The target was a DUF3850 domain-containing protein.

Target sequence: MKLHNLKIQTEHFEAILAGRKTAELRINDRNYSVGDVLYLYEFANGNYTCRKIRRYISHILEDEKYLQKGYVMLSLVKDVS

Starting antibody Fv, with the heavy and light chains each numbered sequentially: VH: QVQLVQSGAEVKKPGASVKVSCKASGYTSTDYYINWMRQAPGQGLEWMGWIFPAEGIKTYADKFQGRVTFTLDTSISTAYMELSRLRSDDTAVYYCARDPNPRAPSDLGAGIWGQGTLVTVSS VL: DVVMTQSPLSLPVTLGQPASISCRSSQSNVDDIGITFLHWYLQKPGQSPQLLIYLASNRASGVPDRFSGSGSGTDFTLKISRVEAEDVGVYYCMQEYMDTSTFGQGTKLEIK

Backbone model:
């Protein structure tokens, strides 16, 4: 289980915190695996706002038929089960 | 204006439990972490863990795993720390603290510590 | 586990002179998103700790500009350009790493 630190913009941070956004699209430059931990750090105007949220990767879609080459869609949950 | 107000001092016997409260006032947001620390007499600060009120998720320092529990009552903006199976070396001042918010008005932007709660464990 | 080492542990200073406090971590604080999770606190006699510097170099609200923080990786420094009587107390560094936080042992600053 790896921990990944990621930047996220305020709009998406708020949507995730509110439960409206449950997935992230990312270039797979971190070798993501199911069960890995994400810390999503809110950045605004190039600066960390001191707000962060923790998520777990529950599913990874990696398919060039649906996504640009090198991209994955990470499904996110608050808790491992 | 912005404050974390903790419950009063407690005297406990070994083997008992203590529950310290930490009430937020002057702000209502829940999207900042609450950390718990303690300081034994004449000693340095020791981190015990955090709770994230917006989601109720938490982490405990390894030393306290199995003895400490963080809980919330969001209806009254209050976090709790309960430490069980108390020993004399748990005698300390216990603090809660909130992370800074550099985007908030200045009194909301400071990292804020509660006033501390002295817990004395003696037979 | 992360170990934070402060030096000196006792720092007598003449009023108006500079002071420097060092903090060293056993675990690198360089983060792949450009954040340095290192904070400095002052605990004045009889008071709760107060935040001085967050994220290595940012002064907290209301902190005078004679306080400055610097460093990266494993080595961090808090500087006071001119010590005033109100600066007396115990200074702590604290590093966030993964899900956990670790305090240094503290540096007691006193006027000699």
């Amino acid at each position: 289980m790896k921990l990944h630190n990621l930047k996220i913009q305020t709009e998406h941070f708020e949507a995730i915190l509110a439960g409206r956004k449950t997935a992230e699209l990312r270039i797979n430059d971190r070798n993501y695996s199911v069960g890995d931990v994400l810390y999503l750090y809110e950045f605004a105007n190039g600066n960390y706002t001191c707000r962060k949220i923790r998520r777990y990767i529950s599913h990874i879609l990696e398919d060039e038929k649906y996504l640009q080459k090198g991209y994955v869609m990470l499904s996110l949950v608050k808790d491992v089960s | 204006q912005v404050q974390l107000v903790q419950s009063g001092a407690e005297v406990k016997k070994p083997g008992a439990s203590v529950k310290v409260s930490c009430k937020a006032s002057g702000y209502t947001s829940t999207d900042y972490y609450i950390n718990w620390m303690r300081q034994a007499p004449g000693q340095g600060l020791e981190w015990m863990g955090w709770i994230f009120p917006a989601e109720g998720i938490k982490t405990y320092a390894d030393k306290f795993q199995g003895r400490v529990t963080f809980t919330l009552d969001t209806s009254i903006s209050t976090a709790y720390m309960e430490l069980s199976r108390l020993r004399s070396d748990d005698t300390a001042v216990y603090y809660c603290a909130r992370d800074p918010n550099p985007r908030a008005p200045s009194d909301l932007g400071a990292g804020i510590w509660g006033q501390g709660t002295l817990v004395t464990v003696s037979s | 586990d992360v170990v934070m080492t402060q030096s000196p542990l006792s720092l007598p200073v003449t009023l108006g002179q500079p002071a420097s406090i060092s903090c060293r971590s056993s675990q690198s604080n360089v983060d792949d998103i450009g954040i340095t999770f290192l904070h400095w606190y002052l605990q004045k006699p009889g008071q709760s700790p107060q935040l001085l510097i967050y994220l290595a170099s940012n002064r907290a609200s209301g902190v005078p500009d004679r306080f400055s923080g610097s460093g990266s990786g494993t080595d961090f420094t808090l500087k006071i350009s001119r010590v005033e009587a109100e600066d007396v107390g115990v200074y702590y560094c604290m590093q966030e790493y993964m899900d956990t936080s670790t305090f240094g042992q503290g540096t007691k600053l006193e006027i000699k």

Nothing here was measured: the structures came from a prediction model, and each outcome reflects how it scored the interface.

## Mutant 1: heavy D31R

Heavy D31R scored below the starting sequence, which remained the working design. In CDR-H1, the aspartate had rested against target R51 and formed a salt bridge with it. The arginine paired with target E14 and touched L17, but it also put a positive charge close to R51. The new contacts apparently did not make up for turning an attraction into a repulsion.

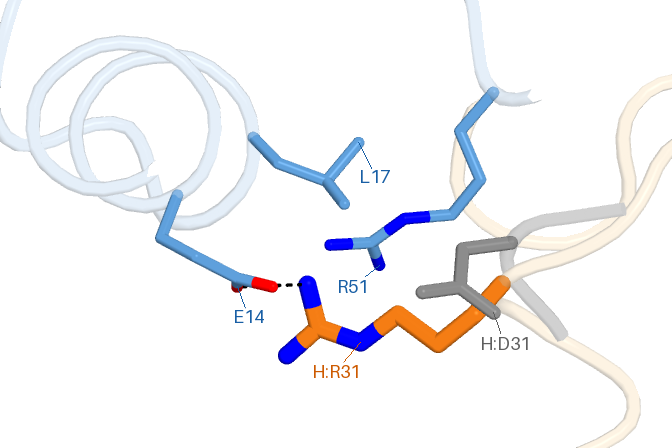
Heavy D31R beside target E14, L17 and R51, with the old side chain in gray, the new one in orange and target residues in blue. Each close-up shows one of several predicted models, with close polar atoms joined by dashes; the text follows the consensus of the predictions, so the two can differ.

## Mutant 2: heavy Y33D + heavy P102H + light D99V

Heavy Y33D + heavy P102H + light D99V came out far behind in the prediction. Heavy Y33 had lain against target K52 and hydrogen-bonded to its backbone, while heavy P102 had met target T49 and C50. Light D99 had made a hydrogen bond to target Y39 and a salt bridge to R54. The mutant could not be placed reliably on the target, and no single change could be blamed.

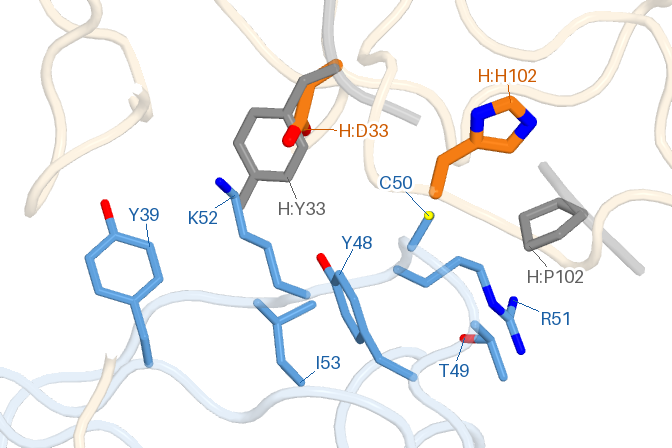
Heavy Y33D and heavy P102H, overlaid on the working design's pose, near target Y39 and the stretch from Y48 to I53.

## Mutant 3: heavy D31Y

By the score, heavy D31Y was inferior to the working design. The tyrosine leaned on target L17, and light D32 gained packing against target R30, but the salt bridge to target R51 was gone. Since a neutral replacement also fell short, repulsion was probably not the whole story in mutant 1. The acidic partner for target R51 seemed valuable in itself.

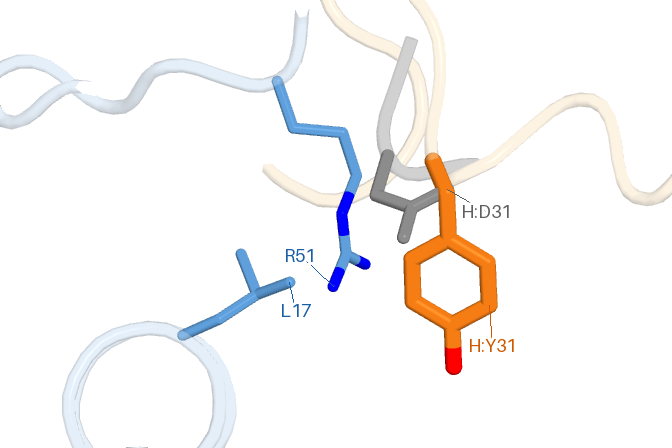
Heavy D31Y with target L17 and R51.

## Mutant 4: heavy E55Q

Heavy E55Q scored far below the working design. This CDR-H2 glutamate had formed a salt bridge with target R55 while lying against L17 and K78. Glutamine keeps nearly the same shape but has no charge, so the result suggested that the charge mattered. The mutant had no dependable predicted placement in which to check that explanation.

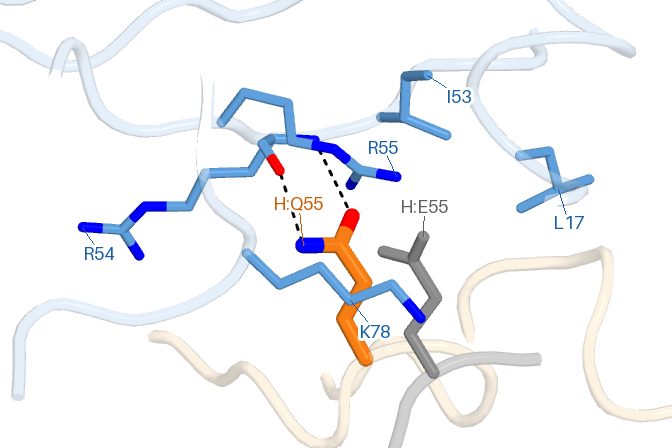
Heavy E55Q among target L17, I53, R54, R55 and K78.

## Mutant 5: light I33W

With light I33W, the design came out behind in the prediction. The CDR-L1 isoleucine had nestled among target N5, L6, K7 and Y41, whereas tryptophan lay against R30 instead. Nearby, light I35 lost target F43, although light D99 gained packing against target R54. The large ring system was probably too bulky for the isoleucine's niche.

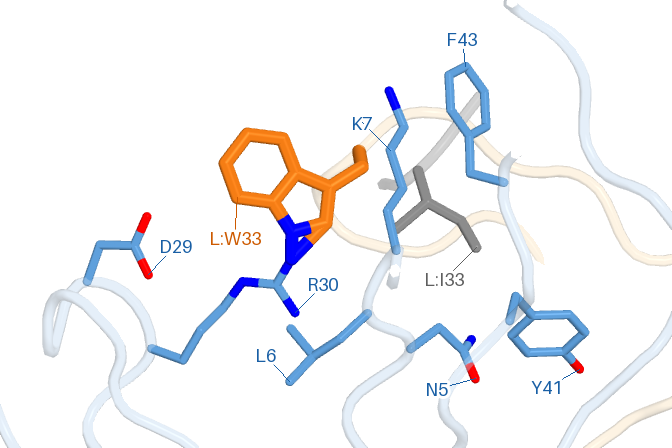
Light I33W near target N5, L6, K7, R30, Y41 and F43.

## Mutant 6: light I33V

Light I33V scored about level with the working design and was not kept. Valine, also branched but one carbon smaller, held on to target N5, L6 and K7 and no longer reached Y41. Set beside the tryptophan result, this suggested that the position could tolerate a little trimming more easily than added bulk.

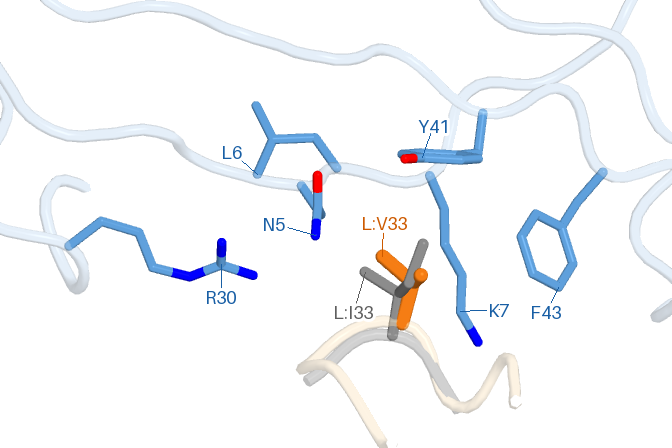
Light I33V with target N5, L6, K7 and Y41.

## Mutant 7: heavy Y33R + heavy P100I + light F37L

The combination heavy Y33R + heavy P100I + light F37L was far inferior by the score. Neither new heavy side chain made a lasting contact, so the tyrosine's hold on target K52 and the proline's faint touch on C50 were lost. Light L37 only grazed target Y41, where phenylalanine had sat firmly.

The antibody also shifted. Heavy N101 reached target T49 and R51, heavy A104 met target F13, and heavy F52 left target I53. Fresh contacts can thus accompany a poorer design, and here the three changes could not be judged separately.

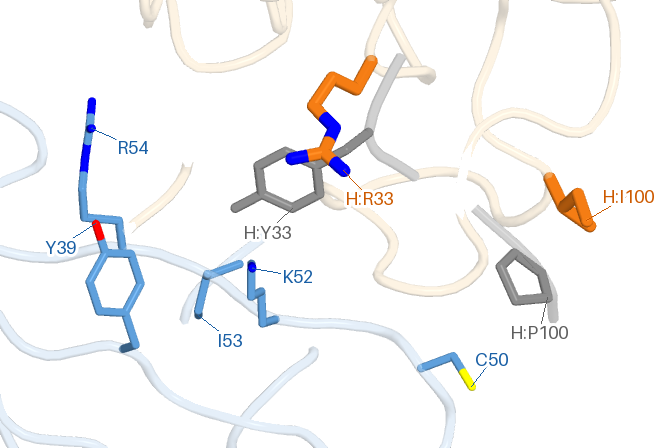
Heavy Y33R and heavy P100I near target Y39, C50, K52, I53 and R54.

## Mutant 8: heavy P102Y

Heavy P102Y came out roughly even in the prediction, leaving the working design unchanged. In CDR-H3, tyrosine preserved the packing against target T49 and C50 and added a main-chain hydrogen bond with the T49 backbone. Heavy N101 also settled against target R51. Replacing proline frees a backbone NH and loosens the loop's geometry, which may have allowed the bond. The contacts did not explain why these additions brought no advantage.

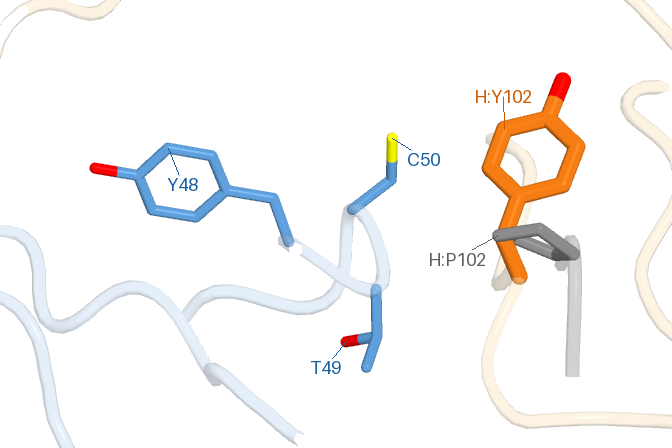
Heavy P102Y beside target Y48, T49 and C50.

## Mutant 9: heavy R103F

The score was essentially unchanged by heavy R103F, which was not carried forward. Phenylalanine still lay against target T49 but gave up the arginine's salt bridge with E42, while light D32 gained packing against target R30. Unlike the charge pairs at heavy 31 and 55, this one appeared dispensable, or at least easily offset.

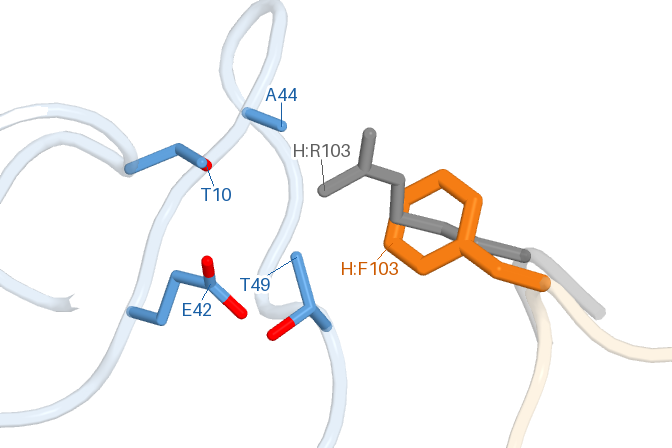
Heavy R103F with target T10, E42, A44 and T49.

## Mutant 10: heavy Y33Q

Heavy Y33Q scored below the working design. Glutamine still hydrogen-bonded to target K52 but lacked the ring's packing against it. Heavy F52 also lost target L17 and I53, and light L55 lost target Y48. New packing by heavy W50, light D32 and light D99, against target Y39, R30 and L3 respectively, did not compensate. A hydrogen bond alone seemed a poor substitute for this CDR-H1 tyrosine, whose ring may have helped seat its neighbors.

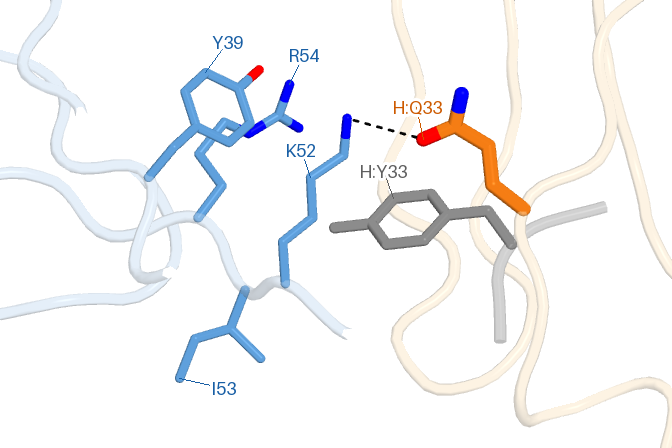
Heavy Y33Q near target Y39, K52, I53 and R54.

## Mutant 11: heavy Y33F + light I35V + light Y54V

Together, heavy Y33F + light I35V + light Y54V came out far behind in the prediction. Phenylalanine stayed against target K52 but had no hydroxyl to bond to its backbone. Light V35 retained target F43 while losing Y41 and Y48, and the framework change at light 54 removed a marginal contact with target C50. Heavy D99 gained a salt bridge to target K52. The missing hydroxyl may have mattered, but so may the thinner light-chain packing.

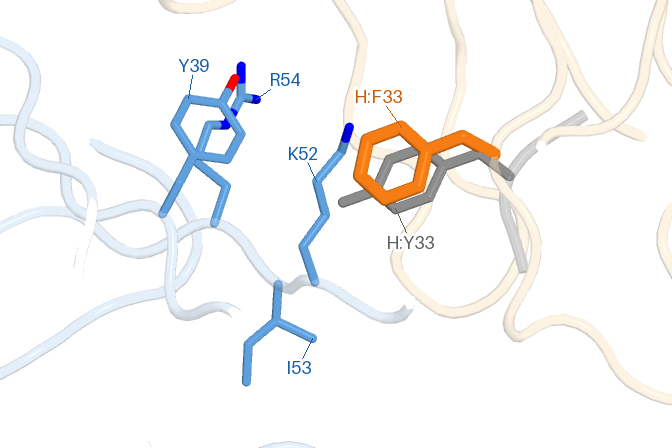
Heavy Y33F with target Y39, K52, I53 and R54.

## Mutant 12: heavy W50P

Heavy W50P proved far inferior by the score. The tryptophan had only brushed target Y39 and R54, and proline made no stable contact. The effects spread further: heavy Y33 lost its hydrogen bond to target K52, light I33 lost target K7, and light I35 lost target F43. Meanwhile light I33 picked up target Y48, and light L55 reached target C50.

Tryptophan at the start of CDR-H2 probably supported the shape of the binding site. Proline would remove that bulk and could distort the strand, so scant direct contact did not make the position safe to change.

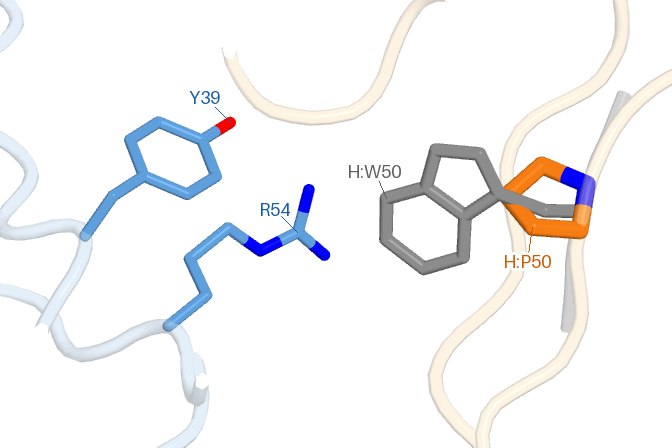
Heavy W50P beside target Y39 and R54.

## Mutant 13: light D31R + light I33R + light F37H

Light D31R + light I33R + light F37H scored far below the working design. Light D31 had been just within reach of target N5, light I33 had occupied its niche beside target N5 to K7, and light F37 had rested on target Y41. No trustworthy arrangement of the mutant complex emerged. Added positive charge near target K7 and R30 was a plausible cause, as was the loss of hydrophobic packing.

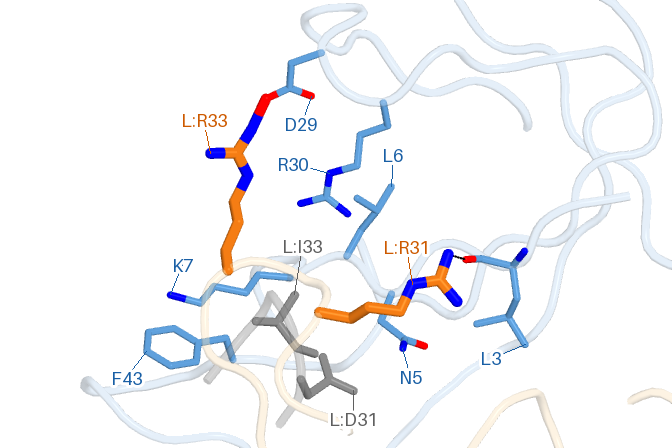
Light I33R and light D31R near target L3, N5, L6, K7 and R30.

## Mutant 14: heavy Y32T + light I33L + light F37L

In the prediction, heavy Y32T + light I33L + light F37L came out behind. Heavy 32 had no persistent target contact before or after. Light L33 kept target N5, L6 and K7 but lost Y41, which light L37 still touched. Valine at light 33 had lost the same contact without a penalty, so the contacts did not explain the drop. Subtler differences in side-chain shape or loop support may have contributed.

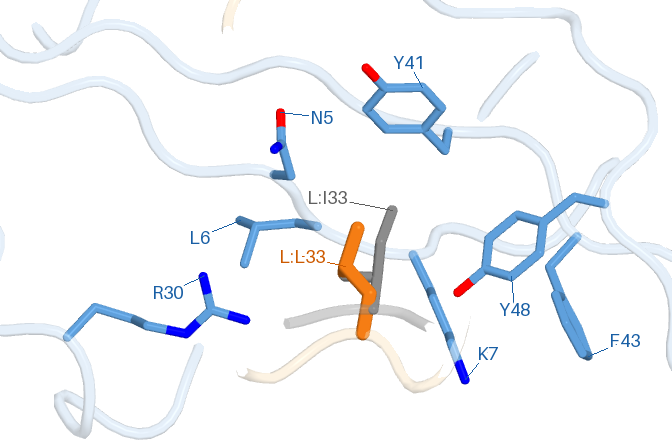
Light I33L among target N5, L6, K7, Y41, F43 and Y48.

## Mutant 15: light M98P

Light M98P scored above the working design and took its place. In CDR-L3, methionine had touched target L3, whereas proline sat against target Y39. Heavy W50 also closed onto target Y39, and heavy D99 formed a salt bridge with target K52. Proline restricts the backbone and may have held the loop in a shape that suited both chains. The same salt bridge had appeared in mutant 11, so it was no guarantee of improvement on its own.

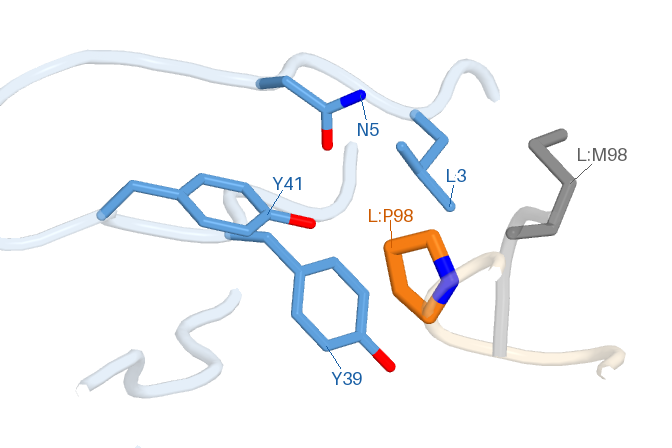
Light M98P with target L3, N5, Y39 and Y41.

## Mutant 16: heavy I57T + heavy P100M + heavy P102L

Added on top of light M98P, heavy I57T + heavy P100M + heavy P102L was superior by the score and became the working design. Heavy T57 traded the isoleucine's packing against target R54 for glancing contacts with R54, K78 and D79. Heavy M100 pressed against target C50, which proline had scarcely reached. At heavy 102, where proline had been packing only against target C50, leucine covered T49 as well and formed a backbone-to-backbone hydrogen bond with it.

A closer fit of CDR-H3 was a plausible explanation. However, heavy P102Y had made the same bond without a gain, and none of these three changes was tested alone, so the credit belonged to the set.

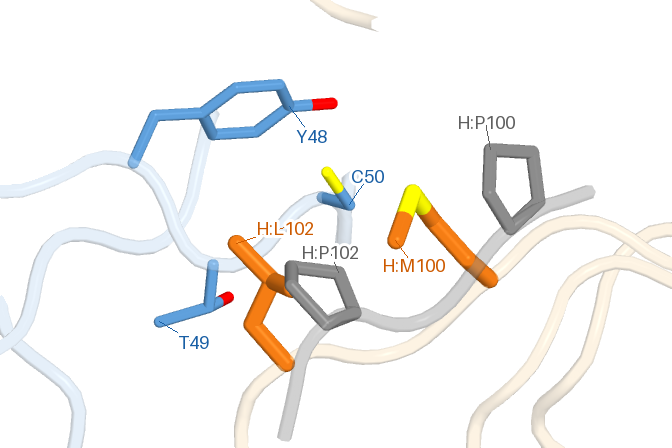
Heavy P102L and heavy P100M beside target Y48, T49 and C50.

## The resulting design

The best design overall carried heavy I57T + heavy P100M + heavy P102L + light M98P. It scored far above the start, and its interface was predicted with confidence.

Final sequence: VH: QVQLVQSGAEVKKPGASVKVSCKASGYTSTDYYINWMRQAPGQGLEWMGWIFPAEGTKTYADKFQGRVTFTLDTSISTAYMELSRLRSDDTAVYYCARDMNLRAPSDLGAGIWGQGTLVTVSS VL: DVVMTQSPLSLPVTLGQPASISCRSSQSNVDDIGITFLHWYLQKPGQSPQLLIYLASNRASGVPDRFSGSGSGTDFTLKISRVEAEDVGVYYCMQEYPDTSTFGQGTKLEIK

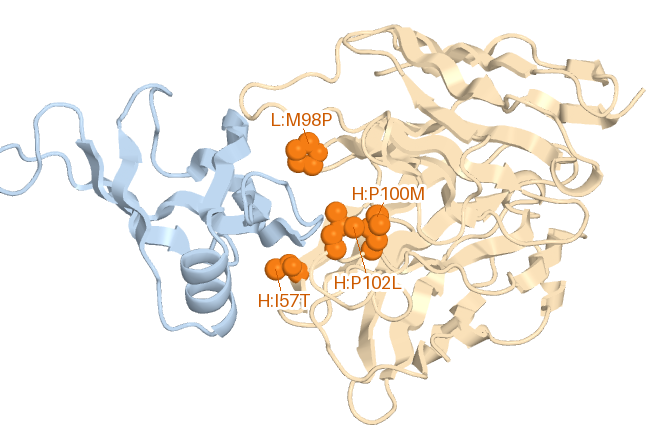
The whole final complex, with the target in pale blue, the binder in pale orange and the side chains that differ from the start as orange spheres.

## What this target wanted from a binder

The predictions favored acidic side chains facing the target's basic residues. The clearest cases were heavy E55 opposite target R55 and heavy D31 opposite target R51. The final model also paired heavy D99 and light E96 with target K52, and light D32 with target R30, although those positions were never varied.

Alongside the charges, the predictions favored tyrosine at heavy 33, offering both a ring and a hydrogen bond to target K52, and tryptophan at heavy 50 beside target Y39. A compact, branched isoleucine or valine suited light 33. Hydrophobic light I35, F37 and L55 covered the target's aromatic patch of Y41, F43 and Y48, while heavy F52 covered target L17 and I53. The gains came from proline at light 98 and from methionine and leucine at heavy 100 and 102 together with threonine at heavy 57. Heavy 102 and 103 each tolerated an aromatic replacement.

The changes to avoid, by these predictions, were removing the negative charge at heavy 31 or 55, giving up the tyrosine at heavy 33, crowding light 33 with a large ring and putting proline at heavy 50. A more positive CDR-L1 was also disfavored, though it was tested only as a combination of changes.